The target is a bacterial type II secretion system protein GspG C-terminal domain-containing protein.

Target sequence: MKMKQLALALLLISSLTACKAAEDAQKTIEEGAKLTTGQIDRAKVLSDLTQITGALATYRMQNEKYPDSLKDLNLSLNYPQDLEYDAKTGNVRSKTFPDL

Starting antibody Fv, numbered sequentially along each chain: VH: QVQLTESGPGLVAPSQSLSITCTVSGFSLTKYFVHWVRQPPGKGLEWLVVIASNGGAAYNSALKSRLSISKDNSKSQVFLKMNSLQTDDTAMYYCARDLIMDYWGQGTTLTVSS VL: DIELTQSPATLSVTPGDSVSLSCRASQSLRFLLHWYQQKSHESPRLLIKYAYIPESGIPSRFSGSGSGTDFTLSINSVETEDFGMYFCQQNIGLEATFGGGTKLEIK

The predicted pose of the binder on its target:
């Protein structure tokens, strides 16, 4: 086999491998994005909101103010990134399920 | 097993003070809220007061001047006091556990009568 | 103060009927509305918390719906043990308020 033919074969194999890796990375990113957006569970959001509501009520009665951050409640939440919190009013809402 | 039991004087004269006790078992007063709720005969439920796990309290604003709540965590007891009793304070008095009242006592009857 | 208005005041039904009990609030409660059952000579019993969530041990024929100012307790196929009083309750602030109740009675 000529050295030019071997070099061309190695270049083609290397190029195909890079394309496959890029395709796999893009599918992983797309599946991760779909999983994040397509699997926010309403029941789990409601569970988060009810836990937070109880913890905020306790914190407010103990401290005569709401916490500066939901992190101060030390809760294990399903979707903390889906929540909007107003420390002045104690209001918490889901971005995905604003009707809750 | 979670249990709440109310105890009180049963009969009290007008203008006197009510003192009733909620004795709890199966949970700690350092971790749970306790409410007092009353029900006049044949009528609906009226919320009176809540005491938080740390001892802070919130009162029915219409009755706040006559009510006080306290507790003794070591005895598992919550105490309700109501001053200046009137005949329309006659009711069944319940204590109930937690922010959402998931367990209720059997109630104790208070009659305010001459 | 937040007022809760329950309707109808009395609901007469035959066992096996499906029914809806209404609770309306004078201002938005979001999901902070709870339902209680009280049978004759008994203490109240929590049925549905946070508008939608059945308490442990509550039969599946009970369900809650609504948000904001309008809430409904539904009983699918009423059983004889379901007759009694039903109260809604809110706790959006530090003070709680109960509705006036709906009496569910046999027709």
């Amino acid at each position: 086999m000529k050295m030019k033919q071997l070099a061309l074969a190695l270049l083609l194999i290397s190029s195909l491998t890079a394309c496959k890796a890029a395709e796999d990375a893009q599918k992983t990113i797309e599946e991760g994005a779909k999983l994040t957006t397509g699997q926010i569970d309403r029941a789990k959001v409601l569970s988060d909101l009810t836990q937070i509501t109880g913890a905020l009520a306790t914190y407010r009665m103990q401290n005569e103010k709401y916490p500066d951050s939901l992190k101060d409640l030390n809760l294990s939440l399903n979707y903390p990134q889906d929540l909007e919190y107003d420390a002045k009013t104690g209001n918490v809402r889901s971005k995905t399920f604003p009707d809750l | 097993q979670v249990q709440l039991t109310e105890s009180g004087p049963g009969l009290v004269a007008p203008s006197q003070s009510l003192s009733i006790t909620c004795t709890v078992s199966g949970f700690s007063l350092t971790k749970y809220f306790v409410h007092w709720v009353r029900q006049p005969p044949g009528k609906g439920l009226e919320w009176l007061v809540v005491i938080a796990s740390n001892g802070g309290a919130a009162y029915n604003s219409a009755l706040k001047s006559r009510l006080s709540i306290s507790k003794d965590n070591s005895k598992s007891q919550v105490f309700l006091k109501m001053n200046s009793l009137q005949t329309d304070d006659t009711a069944m008095y319940y204590c109930a556990r937690d922010l959402i009242m998931d367990y209720w006592g059997q109630g104790t009857t208070l009659t305010v009568s001459s | 103060d937040i007022e809760l208005t329950q309707s109808p005041a009395t609901l007469s039904v035959t066992p096996g009927d499906s029914v809806s009990l209404s609770c309306r609030a004078s201002q938005s409660l979001r999901f902070l509305l709870h339902w209680y059952q009280q049978k004759s000579h008994e203490s109240p019993r929590l049925l549905i918390k946070y508008a939608y969530i059945p308490e442990s041990g509550i039969p599946s024929r009970f369900s809650g719906s609504g948000s904001g100012t309008d809430f409904t307790l539904s009983i699918n196929s009423v059983e004889t043990e379901d007759f009694g009083m039903y109260f809604c309750q809110q706790n959006i602030g530090l003070e709680a308020t109960f509705g006036g109740g709906t009496k569910l009675e046999i027709k």

All structures and binding effects here are computed, and experiments would be needed to confirm them.

## Trial 1: Reshaping aliphatic side chains

We begin with heavy-chain V50->L in CDR-H2 and L99->I in CDR-H3, a pair that is predicted to destabilize the complex. Position 50 only grazes target M61 with either side chain, while position 99 moves its packing from target A57 to G54. Elsewhere, heavy-chain S53 and N54 lose their hydrogen bonds to target Q62, which may be the real cost. The starting design remains our template, the best design so far.

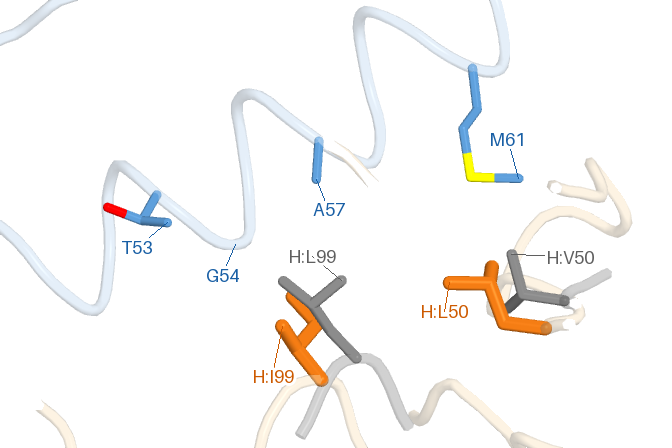
Heavy-chain V50->L and L99->I near target T53, G54, A57 and M61, with old side chains gray, new ones orange and target residues blue. Dashes in these pictures mark polar contacts in a single prediction; the text counts only contacts that most of the models share.

## Trial 2: Tyrosines in the heavy chain

Heavy-chain F33->Y in CDR-H1, together with V50->Y, is predicted to destabilize the complex severely. In the template, F33 rests against target T58 and M61, and V50 lies at the edge of that methionine. The variant cannot be placed reliably, so we have no new contacts to read. Crowding around M61 is plausible, but we cannot tell which tyrosine is responsible. Neither is kept.

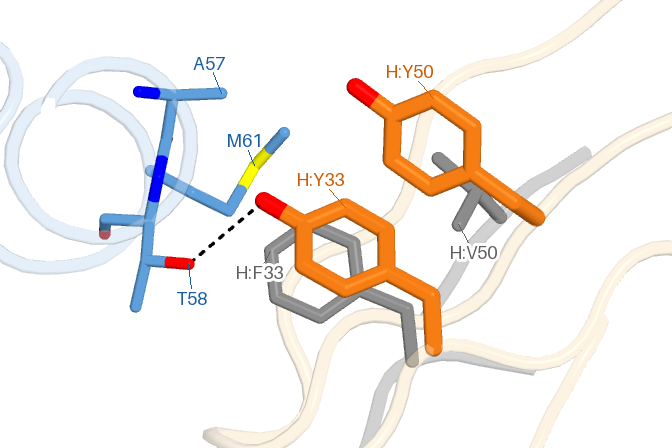
Heavy-chain F33->Y and V50->Y beside target A57, T58 and M61.

## Trial 3: CDR-H2 and CDR-L1 together

Next come heavy-chain G56->N and A58->Y with light-chain R30->Q, and together they are predicted to stabilize the complex. The small glycine and alanine hardly reach target M61. Now N56 hydrogen-bonds to the backbone of target M61 and Q62, while Y58 both packs against M61 and bonds to its backbone. A target helix ends here, and helix ends often offer backbone groups in need of partners.

Light-chain Q30 keeps the arginine's bond to the backbone of target V92, gives up the one to L100, and packs against N91. It also removes a positive charge beside target R93, which probably relieves repulsion. The whole pose shifts, and we cannot divide the credit. All three mutations enter the template.

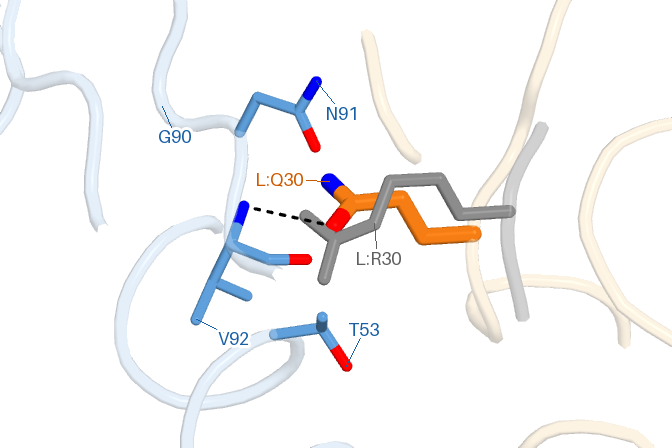
Light-chain R30->Q near target T53, G90, N91 and V92, with the old binder laid onto the new pose.

## Trial 4: An indole and a carboxylate

For heavy-chain N56->W with light-chain Y52->D in CDR-L2, a large destabilization is predicted. We remove the amide that bonds to the backbone of target M61 and Q62, and the ring that covers target L46. No trustworthy binding arrangement emerges. Tryptophan may be too bulky for the helix end, and a charged aspartate is probably a poor neighbor for leucine. The template stands.

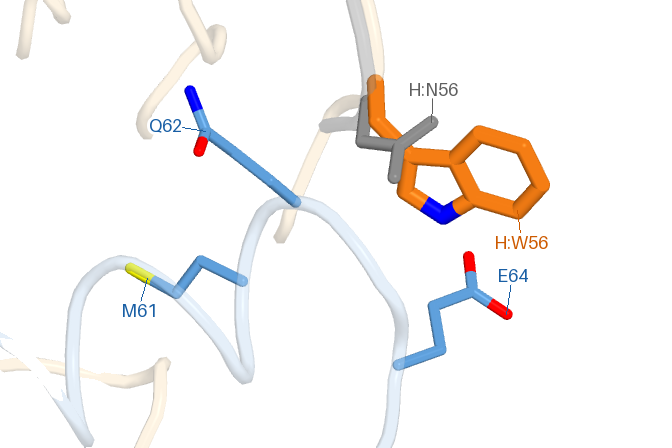
Heavy-chain N56->W near target M61, Q62 and E64, with the variant laid onto the template's pose.

## Trial 5: Facing the threonines

Light-chain L32->F in CDR-L1 and I53->L in CDR-L2 are predicted to destabilize the complex. Position 32 still meets target T53, position 53 still meets target T50, and light-chain Y50 even gains packing against T53. The contacts do not explain this result, and we leave both mutations behind.

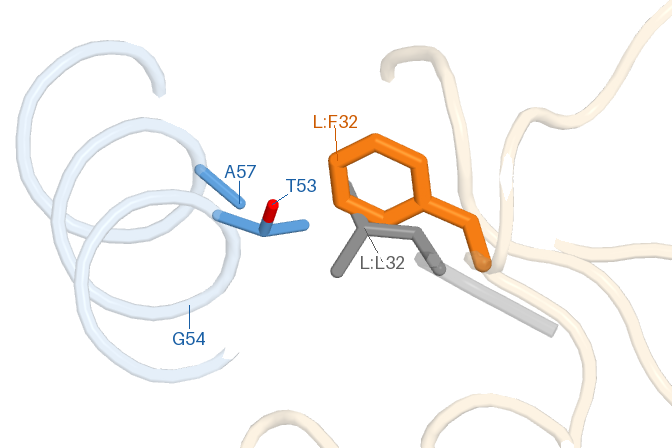
Light-chain L32->F beside target T53, G54 and A57.

## Trial 6: A serine in each chain

Pairing heavy-chain N56->S with light-chain F31->S in CDR-L1 is predicted to destabilize the complex sharply. In the template, F31 covers target L46, L49 and L100, while N56 bonds to the backbone at the helix end. The variant has no dependable pose to inspect. Still, a small polar serine seems a poor cover for three leucines, and at position 56 it may be too short to make the same bonds. Both are dropped.

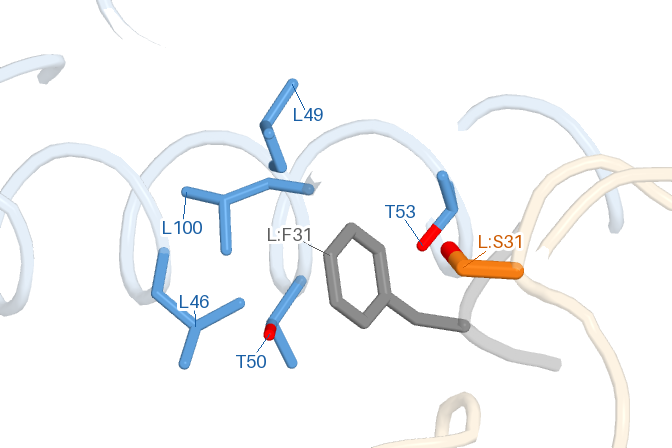
Light-chain F31->S near target L46, L49, T50, T53 and L100.

## Trial 7: Exchanging polar and nonpolar groups

With light-chain Q30->L and Y52->Q, the prediction is a destabilized complex. Leucine loses the bond to the backbone of target V92 and only skims T53, G90 and N91. At position 52, glutamine barely reaches target L46, where tyrosine packs. Light-chain L32 gains contact with target A57, but that apparently does not make up for the losses. We keep the template.

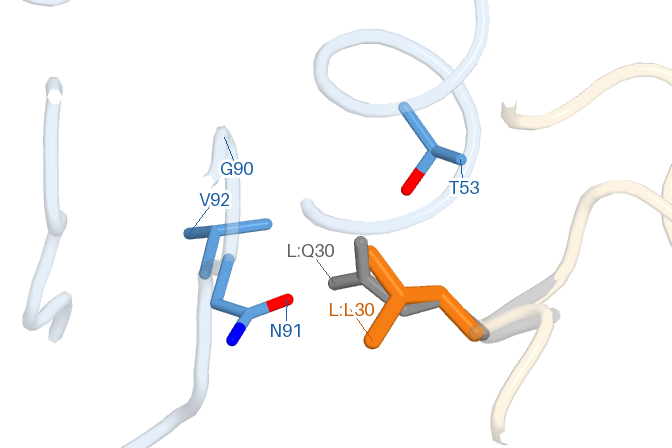
Light-chain Q30->L near target T53, G90, N91 and V92.

## Trial 8: Changes across three loops

Heavy-chain Y58->F joins light-chain Y52->I and G93->R, and the set is predicted to destabilize the complex. F58 packs against target M61 and E64, but without a hydroxyl it loses the bond to the M61 backbone. I52 keeps target L46 and adds T50, while R93, in CDR-L3, only brushes target R60 and M61. The lost bond is a plausible cause, as is placing one arginine near another. None of the three is retained.

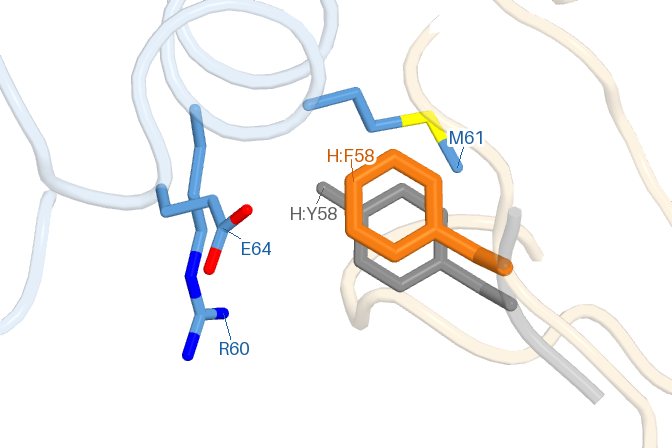
Heavy-chain Y58->F beside target R60, M61 and E64.

## Trial 9: Along the target helix

Now we take heavy-chain F33->H and L99->F with light-chain L94->V in CDR-L3. This is predicted to destabilize the complex. H33 gains a hydrogen bond to target T58 but loses Q62, F99 packs against target G54 and A57, and the shorter V94 keeps target M61 but loses R60. Light-chain F31 also slips off target L46. The lost packing may outweigh the new contacts, and the template is unchanged.

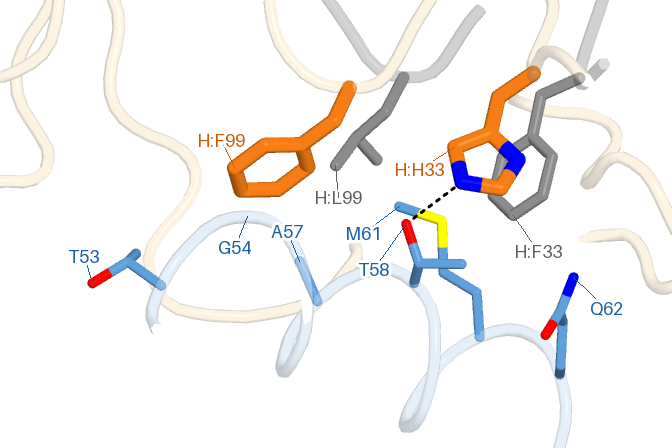
Heavy-chain F33->H and L99->F near target T53, G54, A57, T58, M61 and Q62.

## Trial 10: Revisiting positions 58 and 30

Heavy-chain Y58->A with light-chain Q30->I is predicted to destabilize the complex greatly. Alanine removes both the ring and the hydroxyl that engage target M61, and isoleucine has no amide to offer target V92. We get no reliable structure, but losing backbone bonds on both sides of the interface would fit trials 7 and 8. Y58 and Q30 stay.

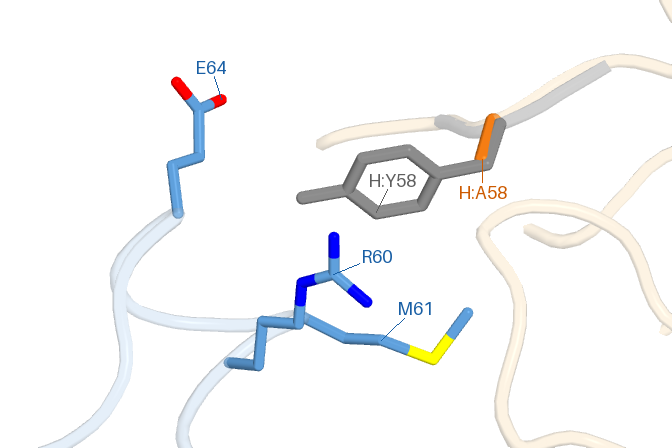
Heavy-chain Y58->A near target R60, M61 and E64, with the variant laid onto the template's pose.

## Trial 11: Redistributing bulk

Light-chain L32->A, combined with I92->F in CDR-L3, is predicted to stabilize the complex. Alanine draws back from target T53, and light-chain Y50 now packs there. F92 remains loosely beside target R60 and Y66 and extends toward T89 and N91. Less bulk at position 32 may let the surfaces settle, but Y50 gains the same contact in trial 5, so the contacts give no clear explanation. Both mutations join the template.

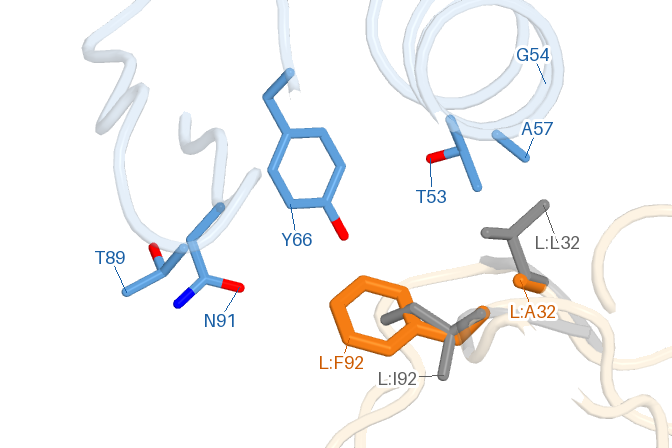
Light-chain L32->A and I92->F near target T53, G54, A57, Y66, T89 and N91.

## Trial 12: Aromatic for aromatic

Heavy-chain Y58->W and light-chain F31->Y are predicted to leave stability about the same. Tryptophan can also donate a hydrogen bond, and it preserves both the backbone bond and the packing at target M61 while reaching E64. Y31 still covers the three target leucines, trading T50 for T53, and light-chain Y52 gains a bond to T50. Both sites seem to tolerate another ring that does the same job. We stay with the template.

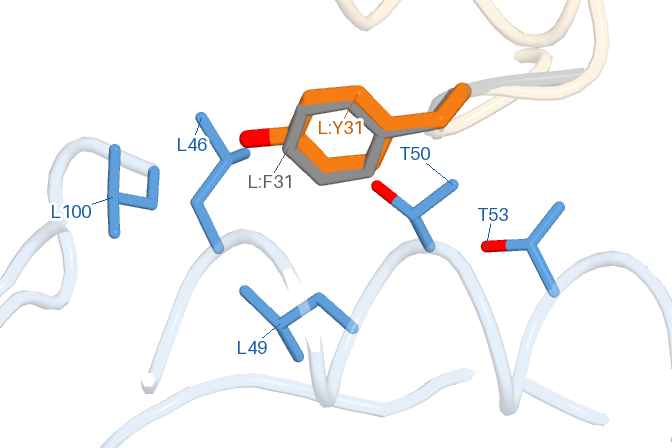
Light-chain F31->Y beside target L46, L49, T50, T53 and L100.

## Trial 13: The CDR3 leucines

When heavy-chain L99->P accompanies light-chain L94->V, the complex is predicted to be destabilized. L99 packs against target A57, whereas proline makes no lasting contact and may also constrain the loop. V94 keeps target R60 and adds M61, so proline looks the likelier cause, although this valine also features in trial 9. Both leucines remain.

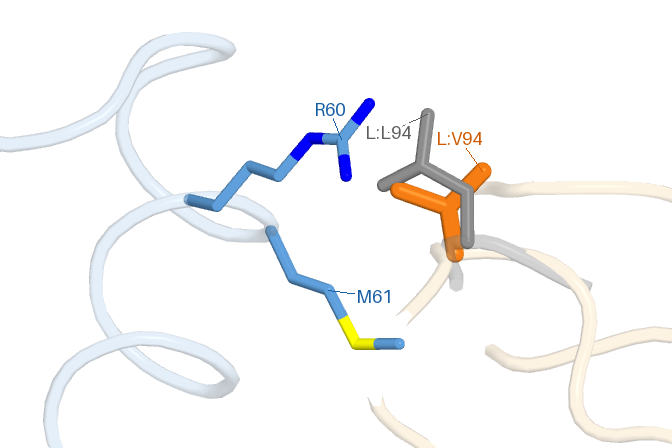
Light-chain L94->V beside target R60 and M61.

## Trial 14: Replacing two alanines

Heavy-chain A52->T in CDR-H2 and light-chain A96->H in CDR-L3 are predicted to stabilize the complex. Neither alanine touches the target consistently, but both replacements pack against M61, as heavy-chain V50 now does too. Heavy-chain N54 also gains hydrogen bonds to target Q62. Enclosing the methionine from both chains probably helps, and we carry both mutations forward.

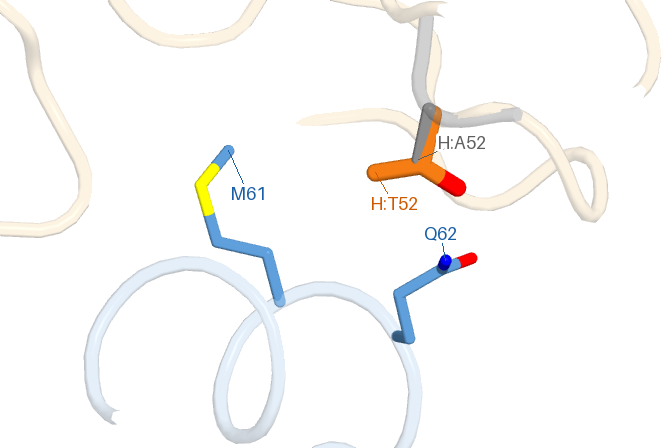
Heavy-chain A52->T beside target M61 and Q62.

## Trial 15: Neighboring loop positions

Heavy-chain A57->T in CDR-H2, with light-chain L29->I in CDR-L1 and P54->L in CDR-L2, is predicted to make little difference to stability. None of these positions holds a steady contact with the target before or after, which fits that outcome. The template stays as it is.

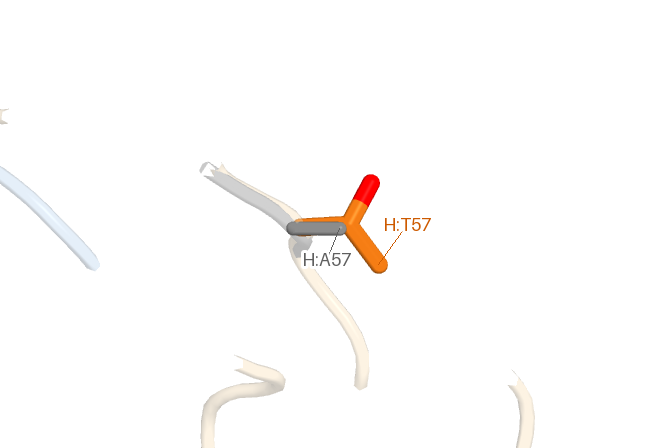
Heavy-chain A57->T, with no target residue close enough to be drawn.

## What the predictions favor

The best design is the template from trial 14, predicted to form a far more stable complex than the start. It carries heavy-chain A52->T, G56->N and A58->Y, and light-chain R30->Q, L32->A, I92->F and A96->H.

Final sequence: VH: QVQLTESGPGLVAPSQSLSITCTVSGFSLTKYFVHWVRQPPGKGLEWLVVITSNGNAYYNSALKSRLSISKDNSKSQVFLKMNSLQTDDTAMYYCARDLIMDYWGQGTTLTVSS VL: DIELTQSPATLSVTPGDSVSLSCRASQSLQFALHWYQQKSHESPRLLIKYAYIPESGIPSRFSGSGSGTDFTLSINSVETEDFGMYFCQQNFGLEHTFGGGTKLEIK

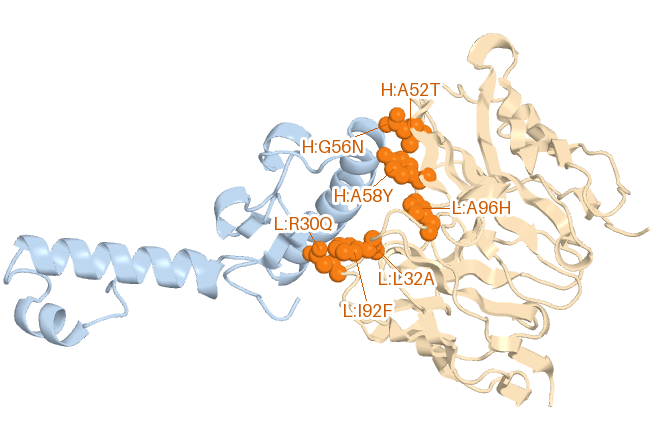
The final complex, with the target pale blue, the binder pale orange and side chains that differ from the start as orange spheres.

The predictions favor surrounding target M61, here with heavy-chain F33, V50, T52 and Y58 and light-chain H96. They also favor hydrogen bonds at that helix end, from heavy-chain S53, N54 and N56 and from a donor-bearing ring, tyrosine or tryptophan, at position 58.

Further along, they favor aromatics at light-chain 31 and 52 against the target's leucines, and a neutral amide at light-chain 30 for the backbone of target V92. Light-chain Y50 and L94 and heavy-chain L99 cover the helix between these patches, and a small light-chain residue 32 does well alongside F92.

The predictions argue against extra bulk at heavy-chain 50, tryptophan or serine at heavy-chain 56, replacing heavy-chain L99, small polar or charged groups against the leucine patch, and side chains that give up the backbone bonds. Because every mutation comes with others, each preference remains an inference.